# Mutating a nanobody against a Pseudoalteromonas tail fiber assembly protein

The target is a tail fiber assembly protein from Pseudoalteromonas: MIVSLIHNGIQYTNFSAEALLAEGVPESVIDEAQHSQDWEEVRSKRNQLLTQCDWTQMADVGMSEVQKQDWLDYRQALRDIPTQASNPQEINWPAIPSGE

The starting nanobody, numbered sequentially along its chain, is: QVQLQESGGGLVQAGGSLRLSCAASGTISSNYFEGWYRQAPGKEREFVATILGGGTEYYADSVKGRFTISRDNAKNTVYLQMNSLKPEDTAVYYCAVFDLTISFDNYWGQGTQVTVSS

Predicted structure:
Amino acid sequence: MIVSLIHNGIQYTNFSAEALLAEGVPESVIDEAQHSQDWEEVRSKRNQLLTQCDWTQMADVGMSEVQKQDWLDYRQALRDIPTQASNPQEINWPAIPSGE
Amino acid sequence: QVQLQESGGGLVQAGGSLRLSCAASGTISSNYFEGWYRQAPGKEREFVATILGGGTEYYADSVKGRFTISRDNAKNTVYLQMNSLKPEDTAVYYCAVFDLTISFDNYWGQGTQVTVSS
Repeated sequence: MIVSLIHNGIQYTNFSAEALLAEGVPESVIDEAQHSQDWEEVRSKRNQLLTQCDWTQMADVGMSEVQKQDWLDYRQALRDIPTQASNPQEINWPAIPSGE
Repeated sequence: QVQLQESGGGLVQAGGSLRLSCAASGTISSNYFEGWYRQAPGKEREFVATILGGGTEYYADSVKGRFTISRDNAKNTVYLQMNSLKPEDTAVYYCAVFDLTISFDNYWGQGTQVTVSS
């Protein structure tokens, strides 16, 4: 487990939790940094998924009203990801519309 | 790791046809979609067509009725059949695979030039 954080004005980049403890960084500071980093990774993945389907939101792409709504629902589920769970490892990622 | 290789581009007269191919090597997850994008000189890359794993196809309005996307699963290859080509279709065409699984990797080919002369 690798984390980056600032503690007492010192930047630690890509340190293990064990190495940070050895440097005198409190465990509570390390845990909070890991929690924040995990959520940033979730938001980054969510943002990438939104970008991958931005083409569905363009006015000049042919879709039925059902297809449009399905993609809107998917994108809304993605936007709601940060409120889905308190633990980022417990996120349930929505599936893209498959249609039928 | 996926590598994409486009082929089938070239020079064609207006009204002509070309078929682009995008052969994928490596392992693609079961949760992905594949597409074609194009970029003309001085313009931003624009969406052309996509095909979902379940076979649903989407097209930009500017190519609908003229272009057809398809996939040959046995060959791990996606095609773009381009008919009734116009000079405004002139661009570099890129194949893309968007892997929606754990790694969320985006894969792009190097592009193939399509030039439509009047």

Nothing here has been measured at the bench: all structures and effects on binding are a model's predictions.

## Step 1: D99→E/N106→Y

This pair of CDR3 mutations is predicted to impair binding relative to the starting design, which remains the parent. One lengthens an acidic side chain, and the other swaps a small amide for an aromatic ring. Neither design is placed reliably on the target, so contacts cannot explain the difference.

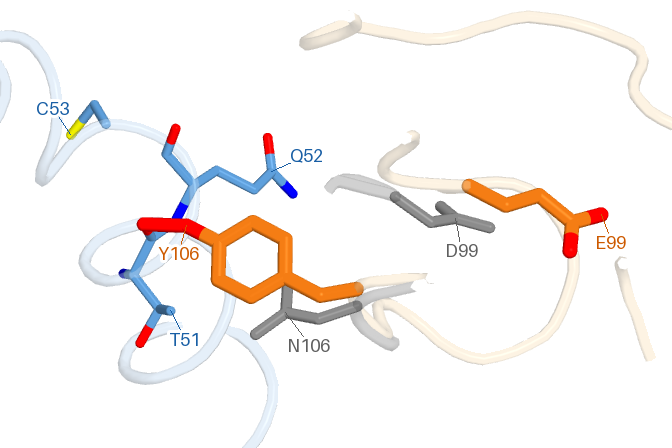
N106→Y/D99→E near target T51, Q52 and C53, with the parent laid onto the variant's pose (old side chains gray, new ones orange, target residues blue). These views use one predicted model apiece and draw its polar contacts as dashes; the discussion ignores those that don't recur across predictions.

## Step 2: D105→S/N106→R

Removing an acid and adding an arginine in CDR3 is also predicted to impair binding. The loop becomes more positive, but the nanobody still finds no dependable position. The parent stays.

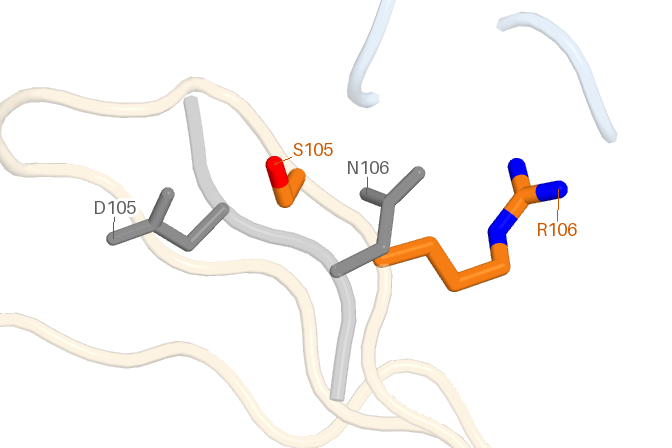
N106→R/D105→S, with the parent laid onto the variant's pose and no target residue near enough to draw.

## Step 3: T50→Y/T56→D/L100→I

The prediction for this trio is impaired binding, and it is dropped. CDR2 trades two threonines for a ring and an acid, while isoleucine in CDR3 branches closer to the backbone than leucine. With the docking uncertain, no contact can be blamed.

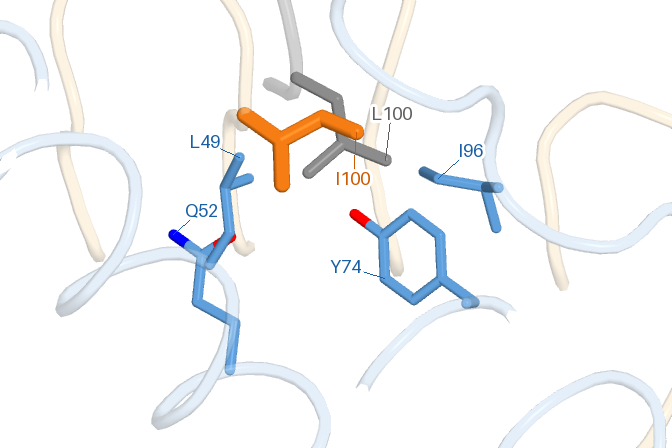
L100→I beside target L49, Q52, Y74 and I96.

## Step 4: Y59→H/N106→I

Together, these mutations are predicted to impair binding. CDR2 gets a smaller, more polar ring, and CDR3 loses an amide that can form hydrogen bonds. The complex remains unresolved, and the parent is kept.

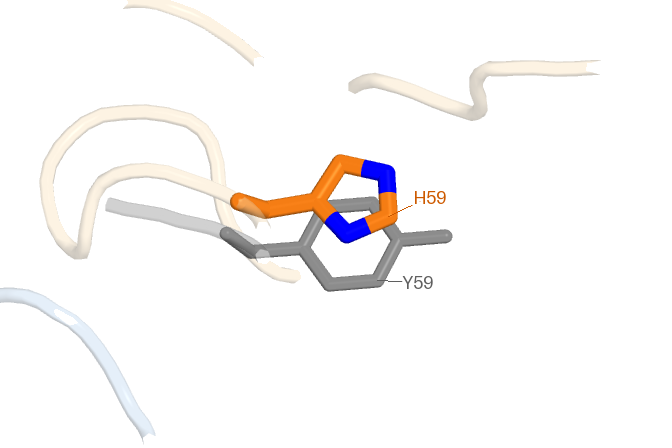
Y59→H, with no target residue close enough to draw.

## Step 5: Y59→L/I102→D

Binding is again expected to be impaired, so neither mutation is retained. Leucine removes an aromatic ring from CDR2, and aspartate puts a charge at a hydrophobic CDR3 position. There is no trustworthy interface to interpret.

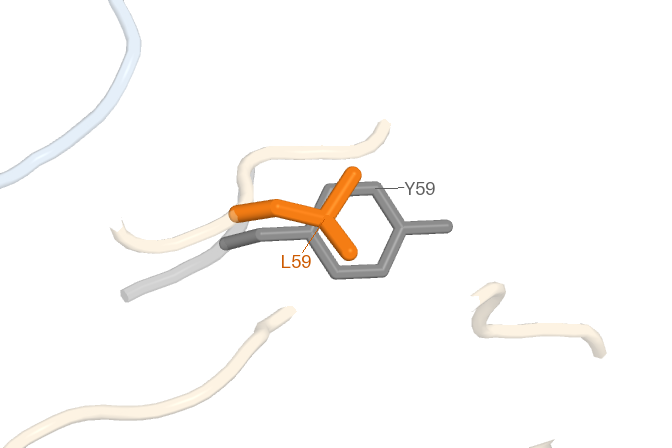
Y59→L, with no target residue within drawing range.

## Step 6: Y32→F/Y59→D/F98→M

Changing one aromatic residue in each CDR is predicted to impair binding. CDR1 loses a hydroxyl, CDR2 gains an acid, and CDR3 exchanges a ring for a flexible chain. Placement stays too uncertain to suggest a cause, and the starting design is still the parent.

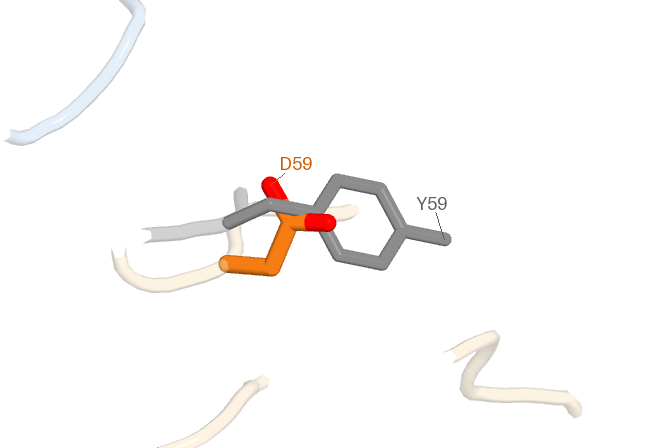
Y59→D, with no target residue near enough to show.

## Step 7: I28→L/G54→S

These two mutations are predicted to improve binding greatly, and the variant becomes the parent. The nanobody now takes a defined position on the target. In CDR2, the new S54 rests against target S98 and hydrogen bonds to its backbone, whereas L28 in CDR1 makes no consistent contact.

Serine offers a hydroxyl that glycine lacks, suited to the exposed backbone of a target loop, and it may also stiffen CDR2. That makes S54 the more obvious explanation, but an indirect contribution from L28 cannot be excluded.

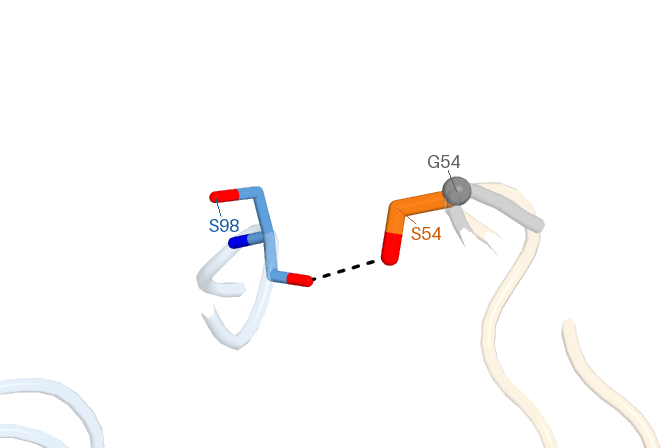
G54→S next to target S98.

## Step 8: L52→F

On its own, L52→F is predicted to impair binding severely. The parent's CDR2 leucine lies against target W71, and with phenylalanine the nanobody loses its defined placement. Both side chains are hydrophobic, so shape is the likely problem: a larger, rigid ring may not fit beside the tryptophan. Leucine stays.

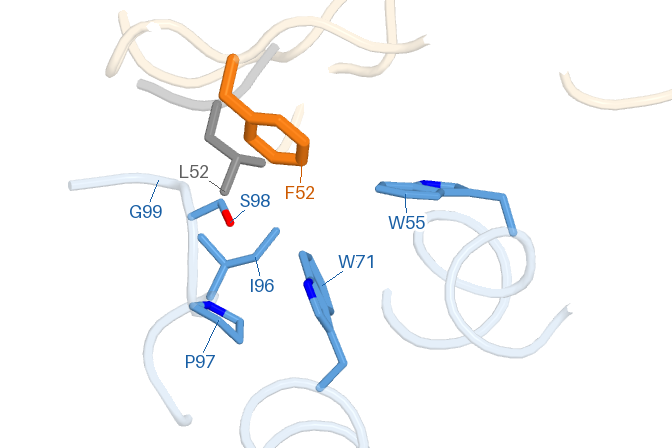
L52→F among target W55, W71, I96, P97, S98 and G99.

## Step 9: S54→G/Y58→F

A large impairment of binding is predicted for this CDR2 pair, which is discarded. In the parent, S54 bonds to the backbone of target S98, while Y58 contacts target W55, M63 and Q67 and hydrogen bonds to target W71.

The variant lacks both hydroxyls and no longer docks reliably. Losing their hydrogen bonds is a plausible cause, though the two effects cannot be separated.

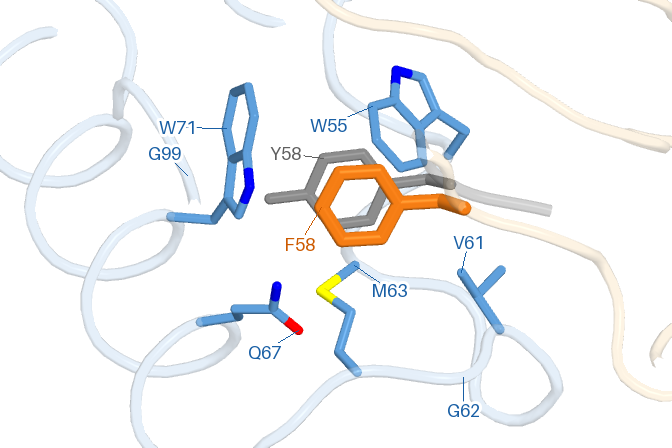
Y58→F with target residues including W55, M63, Q67 and W71.

## Step 10: S54→E/Y58→H/F98→H

This combination is predicted to impair binding sharply. Glutamate puts a long, charged chain where serine meets target S98. Histidines replace both the tyrosine that reaches target W71 and the CDR3 phenylalanine that leans on target Q52.

No clear pose survives, perhaps because the smaller, more polar rings cover less surface or the acid sits poorly against the target backbone. The parent is unchanged.

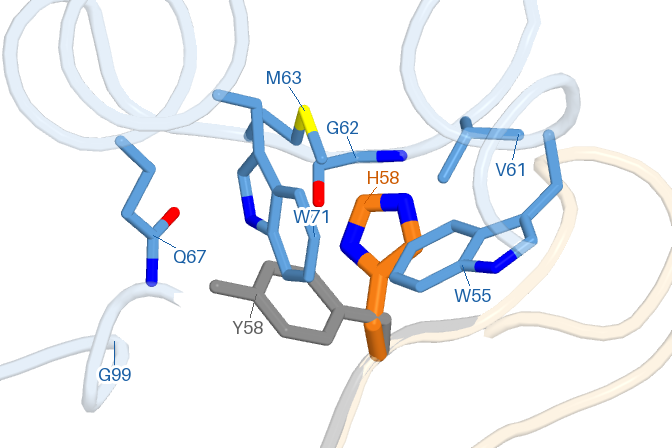
Y58→H, with the variant laid onto the parent's pose, near target W55, M63, Q67 and W71.

## Step 11: Y58→F/F98→S

Predicted binding is strongly impaired, and the pair is set aside. Binder position 58 keeps its ring but loses the hydroxyl for bonding to target W71, while position 98 loses the ring that covers target Q52. Either loss could account for the now uncertain docking, since Y58→F again comes with a second mutation.

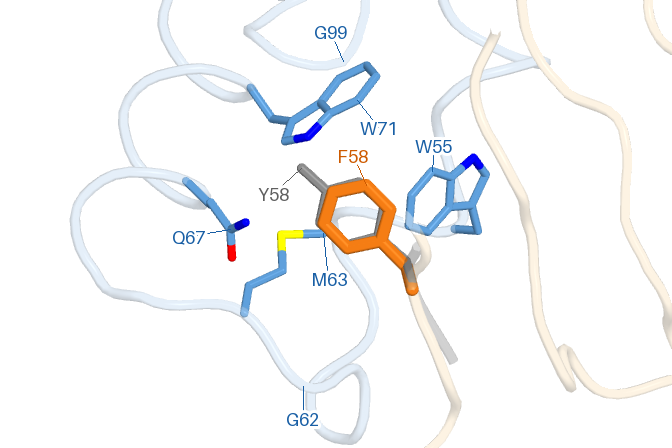
Y58→F near target W55, G62, M63, Q67, W71 and G99.

## Step 12: F33→Y

This single CDR1 mutation is predicted to improve binding and is carried forward. Phenylalanine sits against target I96. Tyrosine preserves that contact and adds a hydrogen bond to the backbone of target Q52.

Because nothing else is mutated, the gain belongs to the added hydroxyl, probably through this bond. A ring that already fits can hold a polar group in place at little cost to packing.

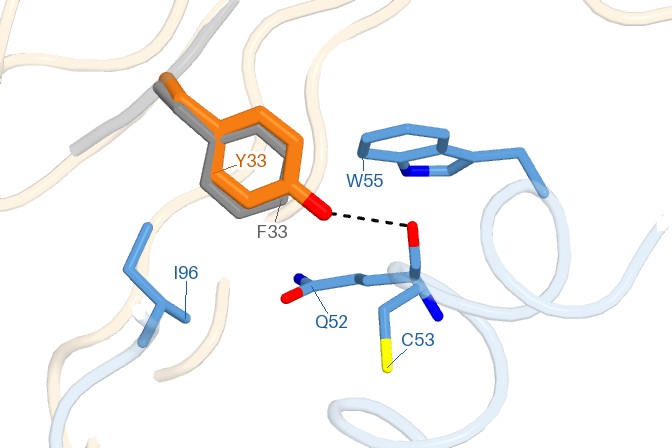
F33→Y with target Q52, C53, W55 and I96.

## Step 13: L52→A/D99→G/N106→S

Shortening these three side chains is predicted to impair binding heavily, so the parent stands. There, L52 touches target W71, the backbone of D99 bonds to target Q52, and N106 both contacts and hydrogen bonds to target Q48 and Q52.

The variant has no dependable placement. Alanine may leave a gap, and serine may fall short of the glutamines. Glycine retains the backbone bonding groups but could loosen CDR3.

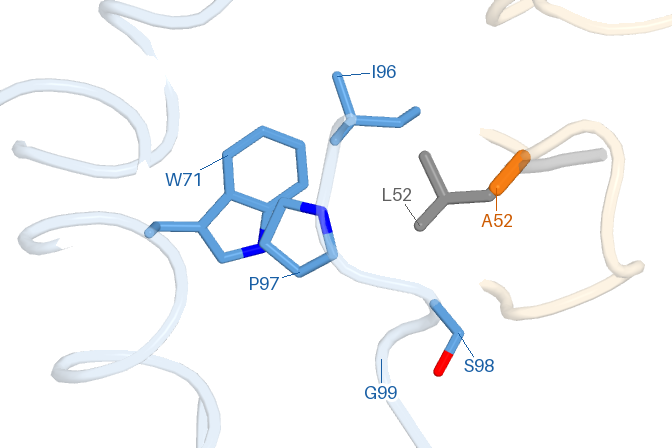
L52→A, with the variant laid onto the parent's pose, near target W71 and I96 to G99.

## Step 14: S54→A/F98→M/F104→Y

These mutations are predicted to impair binding greatly, and none is kept. The nanobody still docks, so the losses can be traced. A54 cannot make serine's hydrogen bond and only grazes target S98. In CDR3, M98 maintains the contact with target Q52, while Y104 stays against target K45 but loses the packing and backbone hydrogen bond that F104 makes with target Q48.

The unmutated binder Y58 also stops packing against target W71. The cost may therefore be spread across both CDR2 and CDR3.

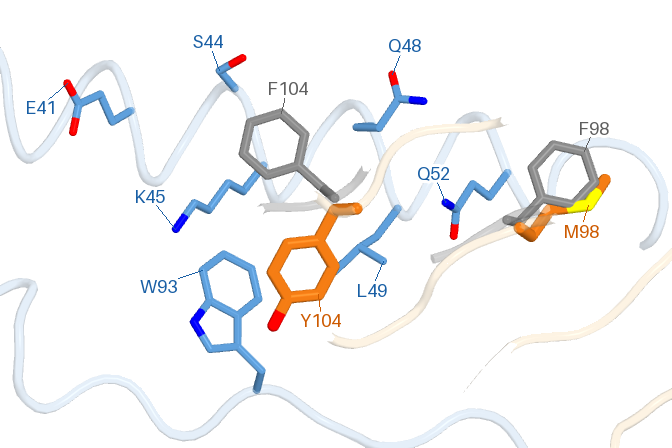
F104→Y/F98→M with target residues including K45, Q48, L49 and Q52.

## Step 15: I102→T/S103→H/F104→A

Rewriting this stretch of CDR3 is predicted to improve binding, giving a new parent. I102 only brushes target K45 and W93, and T102 keeps just the light touch on K45. H103 skims target K45 as serine does, and also target Q48.

The main rearrangement is at binder position 104. Phenylalanine lies against target K45 and Q48, with its backbone bonded to Q48, whereas alanine meets target L49 and its backbone bonds to target Q52. The small side chain may let the loop settle differently along the helix, although no one mutation can take the credit.

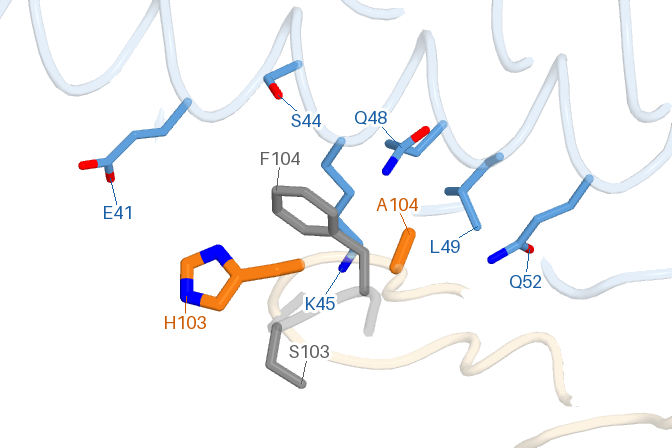
F104→A/S103→H beside target residues including K45, Q48, L49 and Q52.

## Step 16: L100→Q/A104→G

Binding is predicted to be severely impaired by this CDR3 pair, and the parent is retained. Its L100 and A104 make hydrophobic contacts with target I96 and L49, respectively. Glutamine makes the first position polar, and glycine removes the second's methyl group while freeing the backbone. Either could explain why the variant no longer docks clearly.

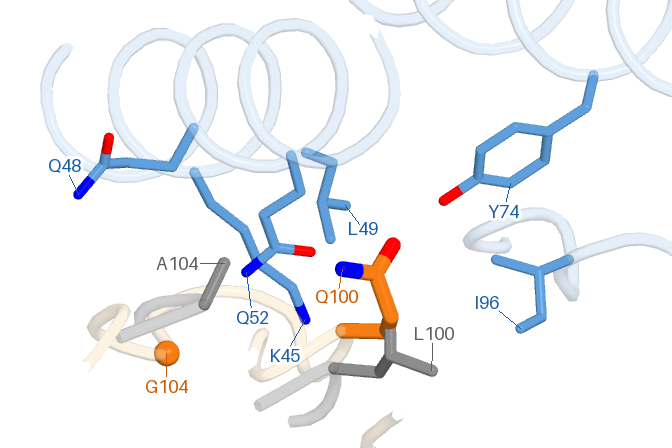
A104→G/L100→Q, with the variant laid onto the parent's pose, near target L49, Q52, Y74 and I96.

## Step 17: Y59→R/F98→K

Replacing these two rings with positive side chains is predicted to impair binding strongly, so both mutations are dropped. In the parent, Y59 in CDR2 makes a backbone-to-backbone hydrogen bond with target G62, and F98 covers target Q52.

The variant cannot be placed reliably. Lysine may be a poor substitute for a flat packing surface. Arginine could in principle keep the backbone bond, so the contacts do not explain its part.

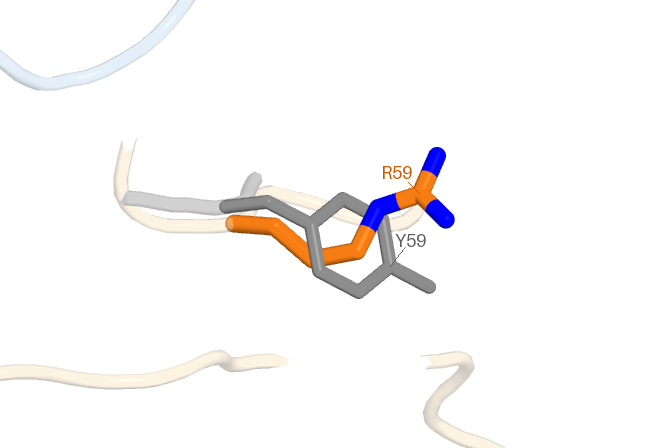
Y59→R, with the variant laid onto the parent's pose and no target residue close enough to draw.

## The final design and what the predictions favor

The best design overall comes from step 15 and carries I28→L/F33→Y/G54→S/I102→T/S103→H/F104→A: QVQLQESGGGLVQAGGSLRLSCAASGTLSSNYYEGWYRQAPGKEREFVATILGSGTEYYADSVKGRFTISRDNAKNTVYLQMNSLKPEDTAVYYCAVFDLTTHADNYWGQGTQVTVSS

Its predicted binding is greatly improved over the start, and its modelled interface is moderately confident.

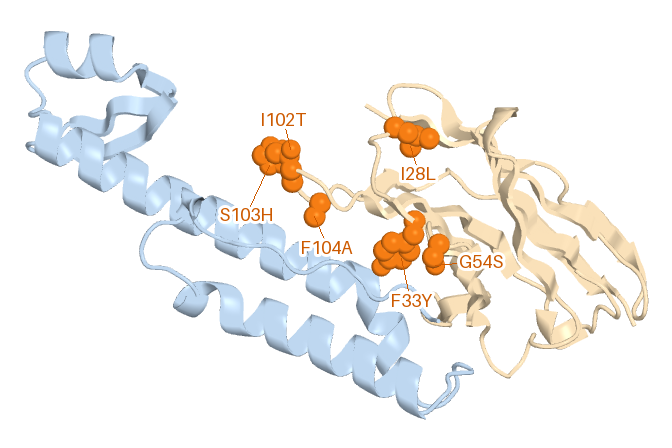
The whole final complex, with the target pale blue, the binder pale orange and side chains that differ from the start as orange spheres.

The predictions favor closely fitting side chains around the target's tryptophans. Binder F47, T50 and Y58 meet target W55, while binder L52 and Y58 meet target W71. Nearby, binder Y59 and framework D61 pair their backbones with target G62 and D60.

They also favor hydroxyls that reach the target backbone: small ones, S54 and T56, at target S98, and the aromatic Y33 at target Q52. Binder Y33 and L100 supply hydrophobic cover for target I96.

In CDR3, the favored arrangement surrounds target Q52 with the ring of F98, the amide of N106 and the backbones of D99 and A104. The small A104 also meets target L49, and the backbone of T101 bonds to target K45.

The clearest change to avoid is phenylalanine at binder position 52. The predictions also disfavor every tested variant that replaces binder S54, Y58, Y59, F98, D99, L100 or N106, though those mutations all come in combinations and their individual costs remain uncertain.